# Design review: a nanobody against a Rothia NUDIX hydrolase

The target was a NUDIX family hydrolase from Rothia, possibly a single domain of the protein.

Target sequence: MDFRTTAAGHQYGVRASALIMHAGKLLTYSHHNKYFVPGGAVHVGEHSTDAVRREIREELGIDCTVRRLAFVGEHLFTVHGMPNHRIEFHYLVDVDSETVPITTRDEGHHYPCVWLPLQSLADYPLKPEFLTHELPQWDGELTHIATVE

Starting nanobody, numbered sequentially along the chain like the target: QVQLVESGGGLVQPGGSLRLSCAASGFDFEYYDMGWFRQDPGKEREFVAALRVIGGITAYADSVKGRFTISRDNAKNTLYLQMNNPKPEDTAVYYCARGRIGDSRYAAEGVKYWGQGTQVTVSS

The predicted pose of the binder on its target:
Amino acid sequence: MDFRTTAAGHQYGVRASALIMHAGKLLTYSHHNKYFVPGGAVHVGEHSTDAVRREIREELGIDCTVRRLAFVGEHLFTVHGMPNHRIEFHYLVDVDSETVPITTRDEGHHYPCVWLPLQSLADYPLKPEFLTHELPQWDGELTHIATVE
Amino acid sequence: QVQLVESGGGLVQPGGSLRLSCAASGFDFEYYDMGWFRQDPGKEREFVAALRVIGGITAYADSVKGRFTISRDNAKNTLYLQMNNPKPEDTAVYYCARGRIGDSRYAAEGVKYWGQGTQVTVSS
Repeated sequence: MDFRTTAAGHQYGVRASALIMHAGKLLTYSHHNKYFVPGGAVHVGEHSTDAVRREIREELGIDCTVRRLAFVGEHLFTVHGMPNHRIEFHYLVDVDSETVPITTRDEGHHYPCVWLPLQSLADYPLKPEFLTHELPQWDGELTHIATVE
Repeated sequence: QVQLVESGGGLVQPGGSLRLSCAASGFDFEYYDMGWFRQDPGKEREFVAALRVIGGITAYADSVKGRFTISRDNAKNTLYLQMNNPKPEDTAVYYCARGRIGDSRYAAEGVKYWGQGTQVTVSS
């Protein structure tokens, strides 16, 4: 069961996402002129590492190895007038890059998979935006990120 | 429990070569930025080279670019500095470092763990 709920006027949820890198590039998918890293909601009773493995299987149809937790994000933002409070785990994840499909497979929707150069992430509307600066500068320490948008 | 132990220093002639090693323990070696700094007596430690975990990017101080090469062997938990064509101004104590060393211009303030250092002397 996805954990997303409304409390105190906010939509609250926990997500986990995968930072999949190969040959100096980050795996994303393109949707509505924005780029996203693969991932999704952490289910009730599910560890975030298992959520990442499940989401990669669901979205990309491949197996993966979850390596390191790089970032824990606390994100406050508004979507269509609804305040959101989101906790997100960002894991370094290894895959066999040759098995990555051309498009995602999520709920009958297919979004192009796009490898973005790590050196120029700031040139793309990548979500979450903090990755454009923090990921190329990540030094191996688990880093807490807090944003208000 | 993080330990960094440098070795391979010594006397070298100008135009020769020397390889420094840094044996690392107490952390998951391949997942951290690492680098080399050096220090003359009475001066601050200066940046020499860094190896970034993201992208495997290397960076060098302008004074050593093209002559020194940083590398690592994850199976041996060892960081290297290959010093080719050393010059008398390369004489210093060389330190292995782990920390936030993301810009080649950074002073030593981003370093969290230092080795004890190894002396390199380039004879005239």

All structures and outcomes here were computed, by predicting each complex and assessing its interface, and none was measured.

Round 1. The edit Lys112Ser, in the nanobody's CDR3, replaced a lysine that formed a salt bridge with the target's Glu141. The variant ranked far lower than the starting design, which remained the reference. It could not be placed on the target with confidence. Serine is short and uncharged, so the likely cost was a positive charge able to reach this acidic target loop.

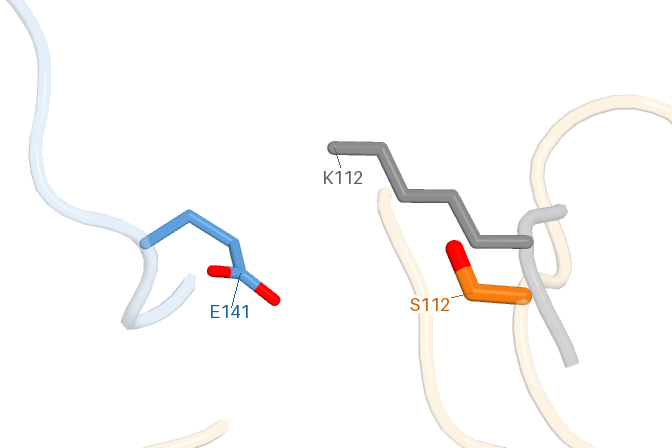
Lys112Ser beside the target's Glu141, with the old side chain in gray, the new one in orange and target residues in blue. Here and below, any dashes link polar atoms that lie close in one sampled model; the text counts only contacts that most of the models share.

Round 2. Arg100Gly removed a CDR3 side chain that lay against the target's Asp139. Computed binding went down sharply, and the edit was dropped. The prediction settled on no reliable arrangement. Glycine offers neither contact surface nor a charge to complement the aspartate, and it may also have loosened the loop.

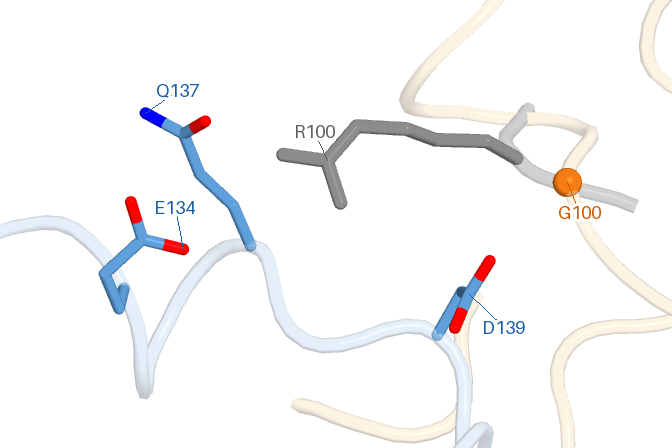
Arg100Gly with the target's Glu134, Gln137 and Asp139.

Round 3. Arg98Val changed another CDR3 arginine, this one in a salt bridge with the target's Glu141. The variant was predicted to bind much more weakly and was set aside. Its position on the target was uncertain. Valine cannot pair with a carboxylate, and the result suggested that the remaining Lys112 could not make up for the arginine.

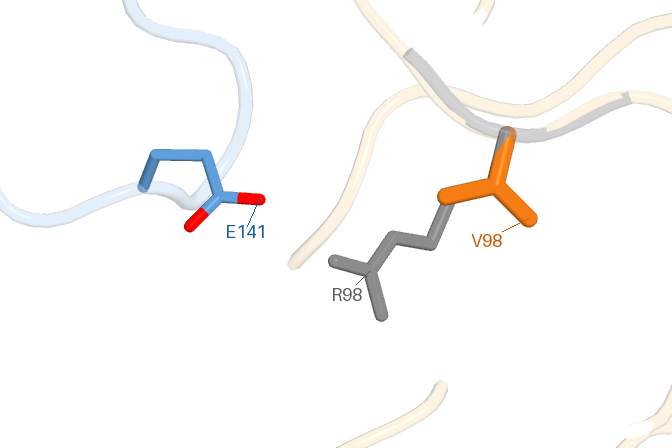
Arg98Val and the target's Glu141, with the variant laid onto the earlier design's pose.

Round 4. In CDR2, Ile54Phe altered a residue nestled against the target's Met21, Leu118, Leu135, Pro136 and Trp138. It ranked lower, and the starting design stayed in place. No dependable binding geometry emerged. Phenylalanine is hydrophobic like this patch, so the size or shape of its rigid ring was the more plausible difficulty.

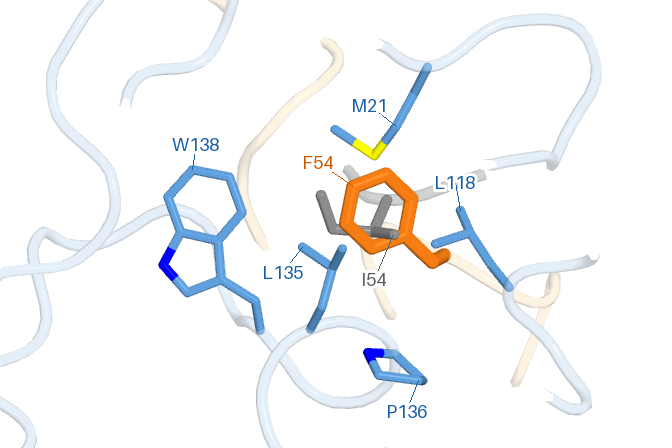
Ile54Phe among the target's Met21, Leu118, Leu135, Pro136 and Trp138.

Round 5. Gly55Leu added a side chain at the next CDR2 position, where glycine had only grazed the target's Leu118. Computed binding went up, and this design became the reference. Leu55 rested on the target's Leu118, Gln119 and Pro136. Elsewhere, the binder's Tyr32 gained a hydrogen bond to the backbone of target Gly140, while its Val53 lost contact with target Trp138. The leucine probably helped by covering nonpolar surface that glycine had left open.

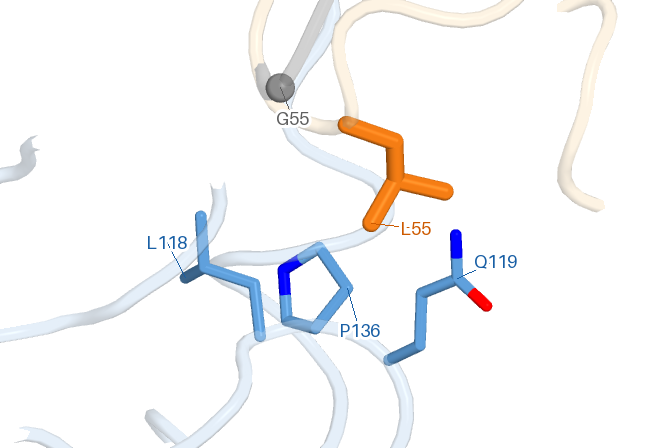
Gly55Leu with the target's Leu118, Gln119 and Pro136.

Round 6. Tyr31Glu, Ile54Tyr and Arg100Phe were made together. In CDR1, Tyr31 had packed against the target's Arg67, Arg68 and Leu92, while Ile54 sat on the hydrophobic patch. Arg100 lay on target Asp139 and, in this reference, also formed a salt bridge with Glu134. The combination ranked far lower and was discarded. It yielded no trustworthy model of the complex, and no single edit could be blamed. Still, a ring at position 54 and the loss of Arg100 each echoed an earlier setback.

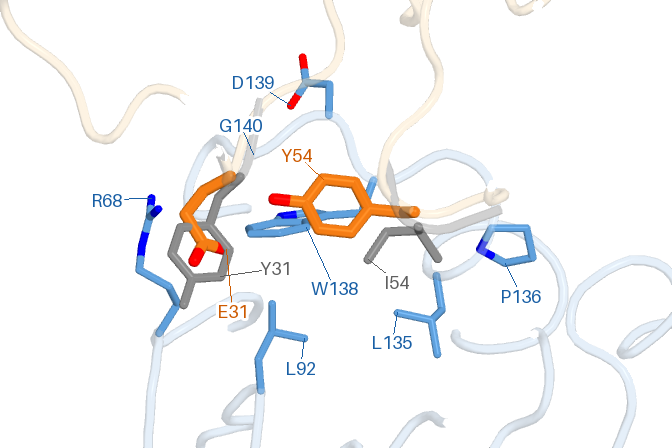
Ile54Tyr and Tyr31Glu, laid onto the earlier design's pose, near target residues including Arg68, Leu92, Pro136 and Trp138.

Round 7. Arg52Lys exchanged one basic residue for another in CDR2, where the arginine had hydrogen-bonded to the backbone of the target's Pro136. The variant was predicted to bind more tightly and took over as the reference, now carrying Lys52 and Leu55. The lysine made no lasting contact with the target, so the contacts did not explain the gain. The original hydrogen bond appeared to be dispensable.

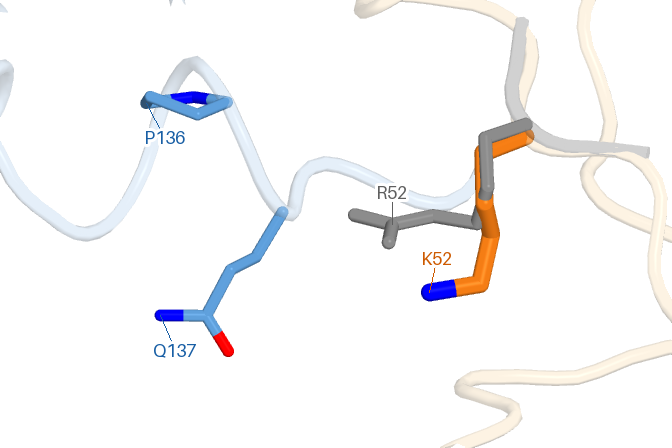
Arg52Lys near the target's Pro136 and Gln137.

Round 8. This round combined Tyr32Asp, Leu55Ile and Ile57Leu. Tyr32, in CDR1, had hydrogen-bonded to the target's Arg68 and Gly140 backbone while lying against Gly140 and Glu141. Leu55 covered target Leu118, Gln119 and Pro136, and Ile57, also in CDR2, just brushed Gln119. Computed binding fell steeply, leaving the reference unchanged. How the variant would sit was unresolved. Tyr32Asp was the natural suspect, since it removed a well-connected ring and put a negative charge near Glu141, but it was not tested alone.

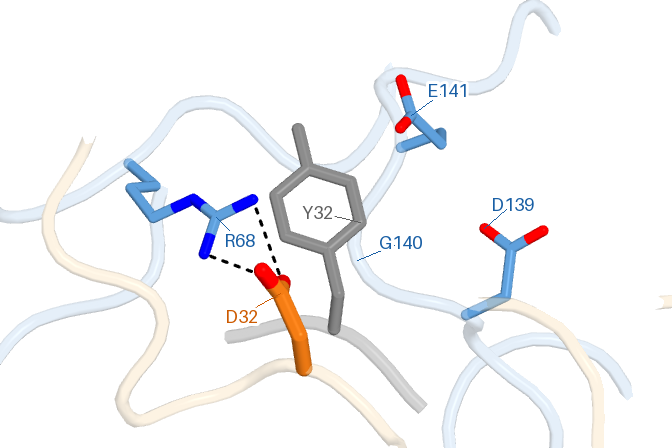
Tyr32Asp with the target's Arg68, Asp139, Gly140 and Glu141.

Round 9. The edits were Tyr31Phe, Asp33Glu and Arg98Trp. Tyr31 had rested on the target's Arg68 and Leu92, and Arg98 had paired with Glu141. Asp33, in CDR1, had packed on target Asp139 and shared a backbone-to-backbone hydrogen bond with it. The variant ranked far below the reference and was not kept. Phe31 extended its contacts to target Arg67 and Trp138, Glu33 kept only the backbone bond, and Trp98 lay on Glu141 without a charge to offer. The binder gained salt bridges from Glu30 to Arg67 and from Lys112 to Asp139 and Glu141, but its Arg100 lost both its packing and a backbone hydrogen bond with Asp139. The new contacts seemingly could not offset the disruption along the acidic loop, though the share of each edit was unknown.

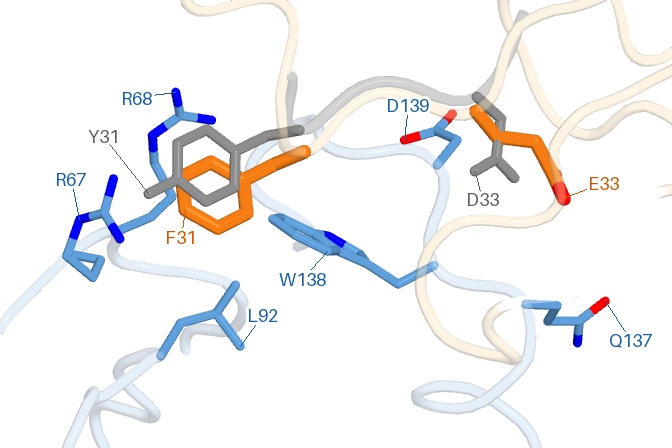
Tyr31Phe and Asp33Glu with the target's Arg67, Arg68, Leu92, Gln137, Trp138 and Asp139.

Round 10. Leu55Gln put a polar amide in place of the leucine lying on the target's Leu118, Gln119 and Pro136. Much weaker binding was predicted, so leucine stayed. The variant found no convincing position on the target. Since glutamine is roughly as large as leucine, this supported the inference that the site rewarded nonpolar surface more than bulk alone.

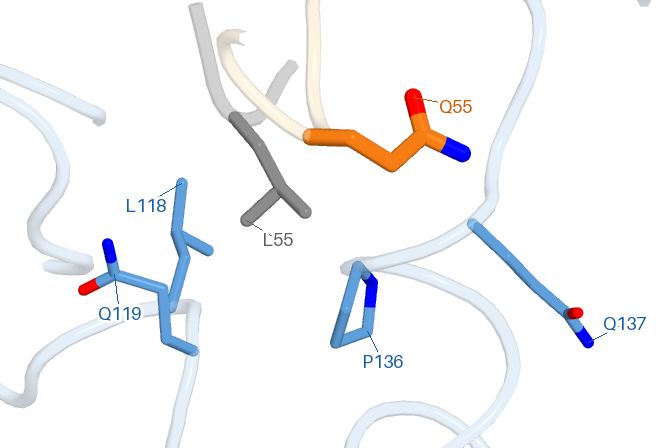
Leu55Gln with the target's Leu118, Gln119, Pro136 and Gln137.

Round 11. Asp28Pro in CDR1 was combined with Gly99Leu and Arg100Lys in CDR3. Asp28 had formed a salt bridge with the target's Arg68, and Gly99 had made only glancing contact with Asp139. Arg100 had bridged to target Glu134, packed on Asp139 and made a backbone hydrogen bond with it. The design ranked far lower and went no further. Its binding mode could not be established. Proline removed a charge pair, leucine may have crowded or reshaped CDR3, and lysine lacks arginine's broad hydrogen-bonding group. Any of these could have mattered.

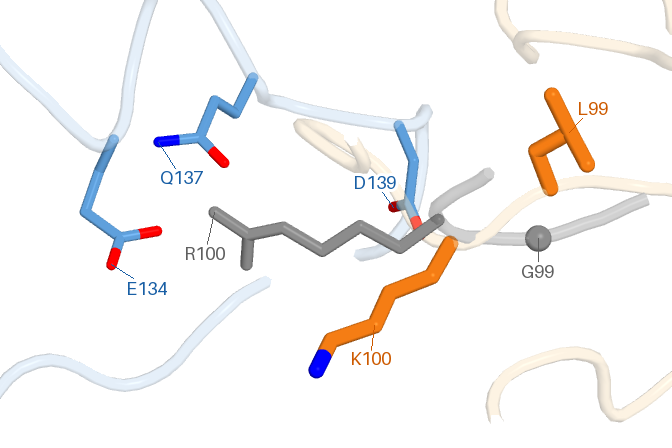
Arg100Lys and Gly99Leu, laid onto the earlier design's pose, with the target's Glu134, Gln137 and Asp139.

Round 12. Tyr32Asn, Arg100Gln and Lys112Tyr came as a set. Tyr32 had linked the target's Arg68 with Gly140 and Glu141, and Arg100 had engaged Glu134 and Asp139. Lys112, in this reference, only skimmed target Glu141. Computed binding went down by a wide margin, and the reference held. Asn32 retained only packing on Gly140, and Gln100 scarcely reached Asp139, although Tyr112 hydrogen-bonded to Asp139 and lay against it and Glu141. The binder's Asp28 moved its salt bridge from target Arg68 to Arg67 while still touching Arg68, and its Glu30 also paired with Arg67. Losing the tyrosine's network at position 32 and positive charge facing the acidic residues probably outweighed these additions.

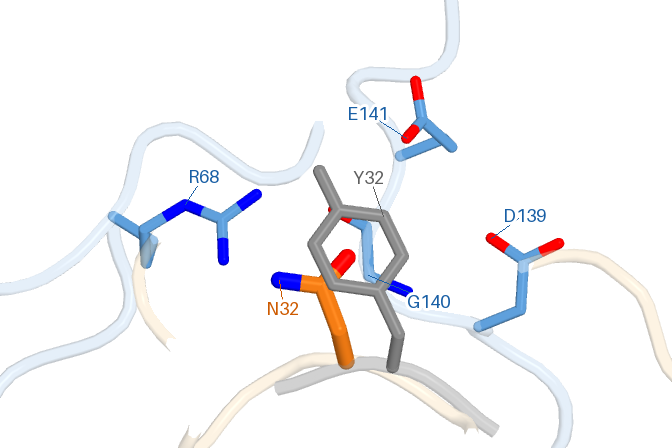
Tyr32Asn with the target's Arg68, Asp139, Gly140 and Glu141.

Round 13. Ile54Val was made alongside Gly102Asn and Asp103Pro. Ile54 had contacted the target's Met21, Leu118, Leu135, Pro136 and Trp138, whereas neither CDR3 residue had touched the target consistently. The variant ranked higher and became the reference with all three edits. Val54 kept Leu118, Pro136 and Trp138 but no longer reached Met21 or Leu135. Asn102 lightly touched target Gln137, Pro103 stayed clear, and the binder's Lys112 gained a salt bridge with Asp139. Valine may have fitted more easily, proline may have stiffened CDR3, or removing Asp103 may have eased repulsion from the acidic surface. The round could not separate these possibilities.

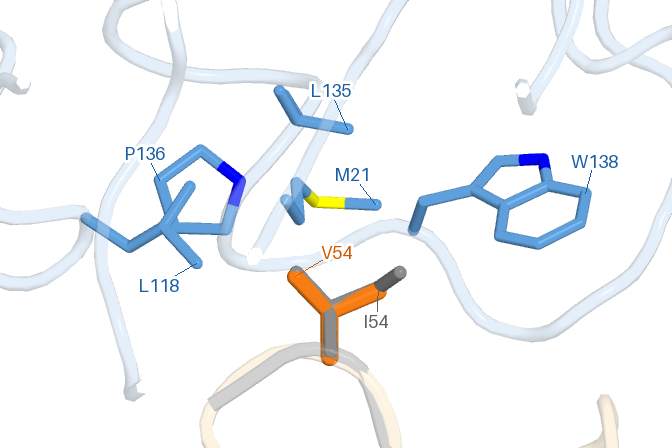
Ile54Val with the target's Met21, Leu118, Leu135, Pro136 and Trp138.

Round 14. Tyr106Arg changed a CDR3 residue that had no persistent contact with the target. Computed binding was essentially unchanged, and the tyrosine was retained. Arg106 likewise stayed off the target, suggesting that extra positive charge did little without a partner in reach. The salt bridge from the binder's Lys112 to target Asp139 disappeared at no evident cost.

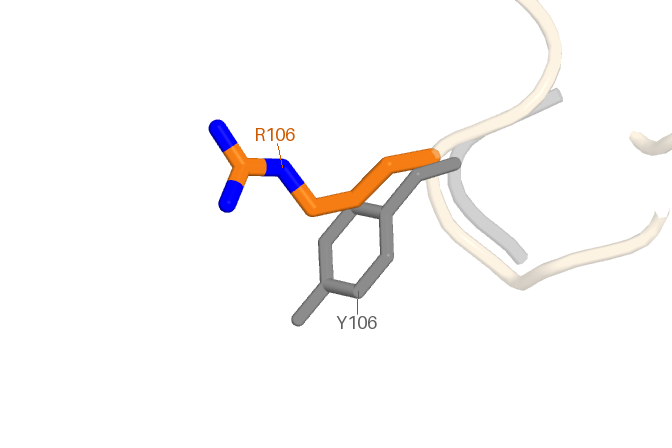
Tyr106Arg, with no target residue close enough to be drawn.

Round 15. Asp28Phe replaced the CDR1 aspartate paired with the target's Arg68. This design was predicted to bind far more weakly and was rejected. Phe28 still packed on Arg68, but a ring was apparently a poor substitute for the opposite charge. The bridge from the binder's Lys112 to target Asp139 was lost too, though round 14 suggested that this mattered little.

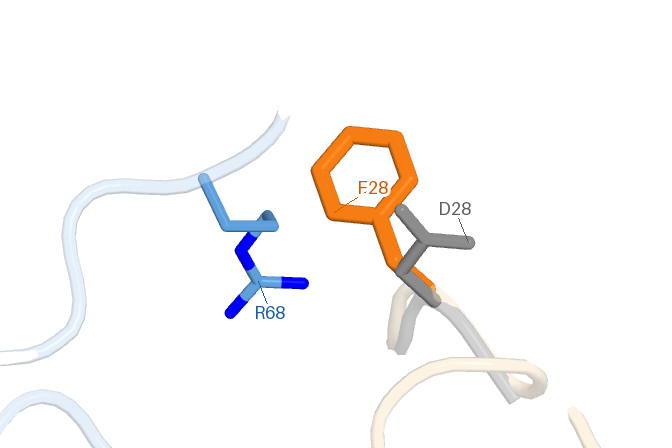
Asp28Phe beside the target's Arg68.

Round 16. Asp33Glu, now on its own, lengthened the CDR1 residue that lay against the target's Asp139 and bonded to it backbone to backbone. It ranked lower, so aspartate stayed. Glu33 preserved both interactions, but the binder's Arg100 lost its backbone hydrogen bond with Asp139, and Lys112 lost its salt bridge there. The longer acidic side chain may have unsettled CDR3 against this loop, consistent with the loss of the same Arg100 bond in round 9.

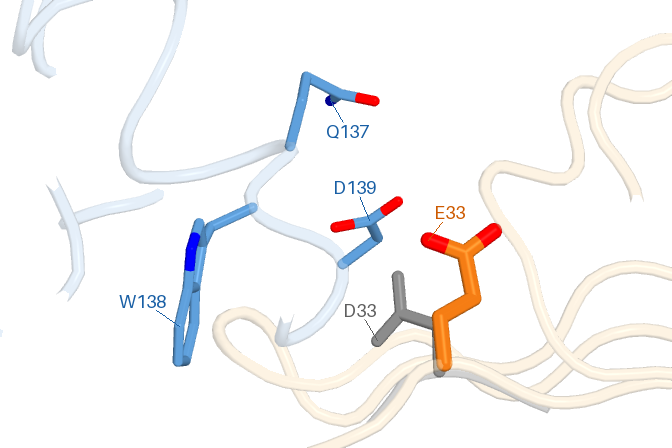
Asp33Glu with the target's Gln137, Trp138 and Asp139.

The best design overall came from round 13 and carried Arg52Lys, Ile54Val, Gly55Leu, Gly102Asn and Asp103Pro. It ranked far higher than the start, and its interface was predicted with confidence.

Final sequence: QVQLVESGGGLVQPGGSLRLSCAASGFDFEYYDMGWFRQDPGKEREFVAALKVVLGITAYADSVKGRFTISRDNAKNTLYLQMNNPKPEDTAVYYCARGRINPSRYAAEGVKYWGQGTQVTVSS

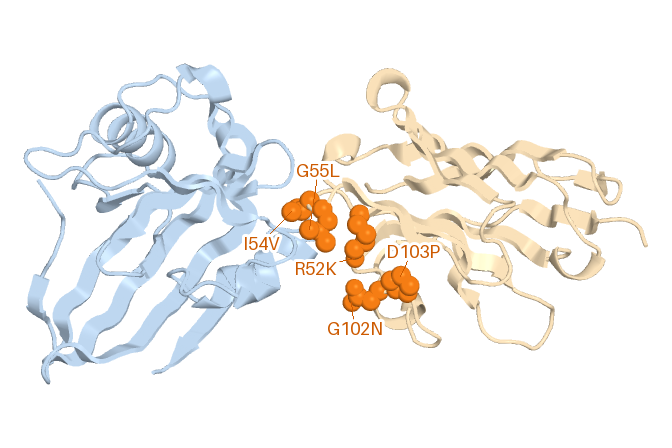
The final complex, with the target in pale blue, the binder in pale orange and the side chains that differ from the start as orange spheres.

Along the target's acidic residues, the predictions favored long, positively charged binder side chains: Arg98 at Glu141, Arg100 at Glu134 and Asp139, and Lys112 beside Asp139 and Glu141, although its exact pairing varied. The binder's Asp33 made a backbone hydrogen bond with Asp139 and was preferred to the longer glutamate. At the target's Arg68, they favored an acidic partner, Asp28. The binder's Tyr31 covered Arg68 and Leu92, and its Tyr32 connected Arg68 to Gly140 and Glu141, though neither tyrosine was changed in isolation.

On the hydrophobic patch around the target's Leu118, Pro136 and Trp138, the predictions favored modest aliphatic side chains, with valine or isoleucine at binder position 54 and leucine at 55. Lysine was preferred to arginine at 52, for reasons the contacts did not reveal. The changes to avoid, on these predictions, were aromatic rings at 54, glutamine or glycine at 55, and any loss of the charges at 28, 98, 100 and 112.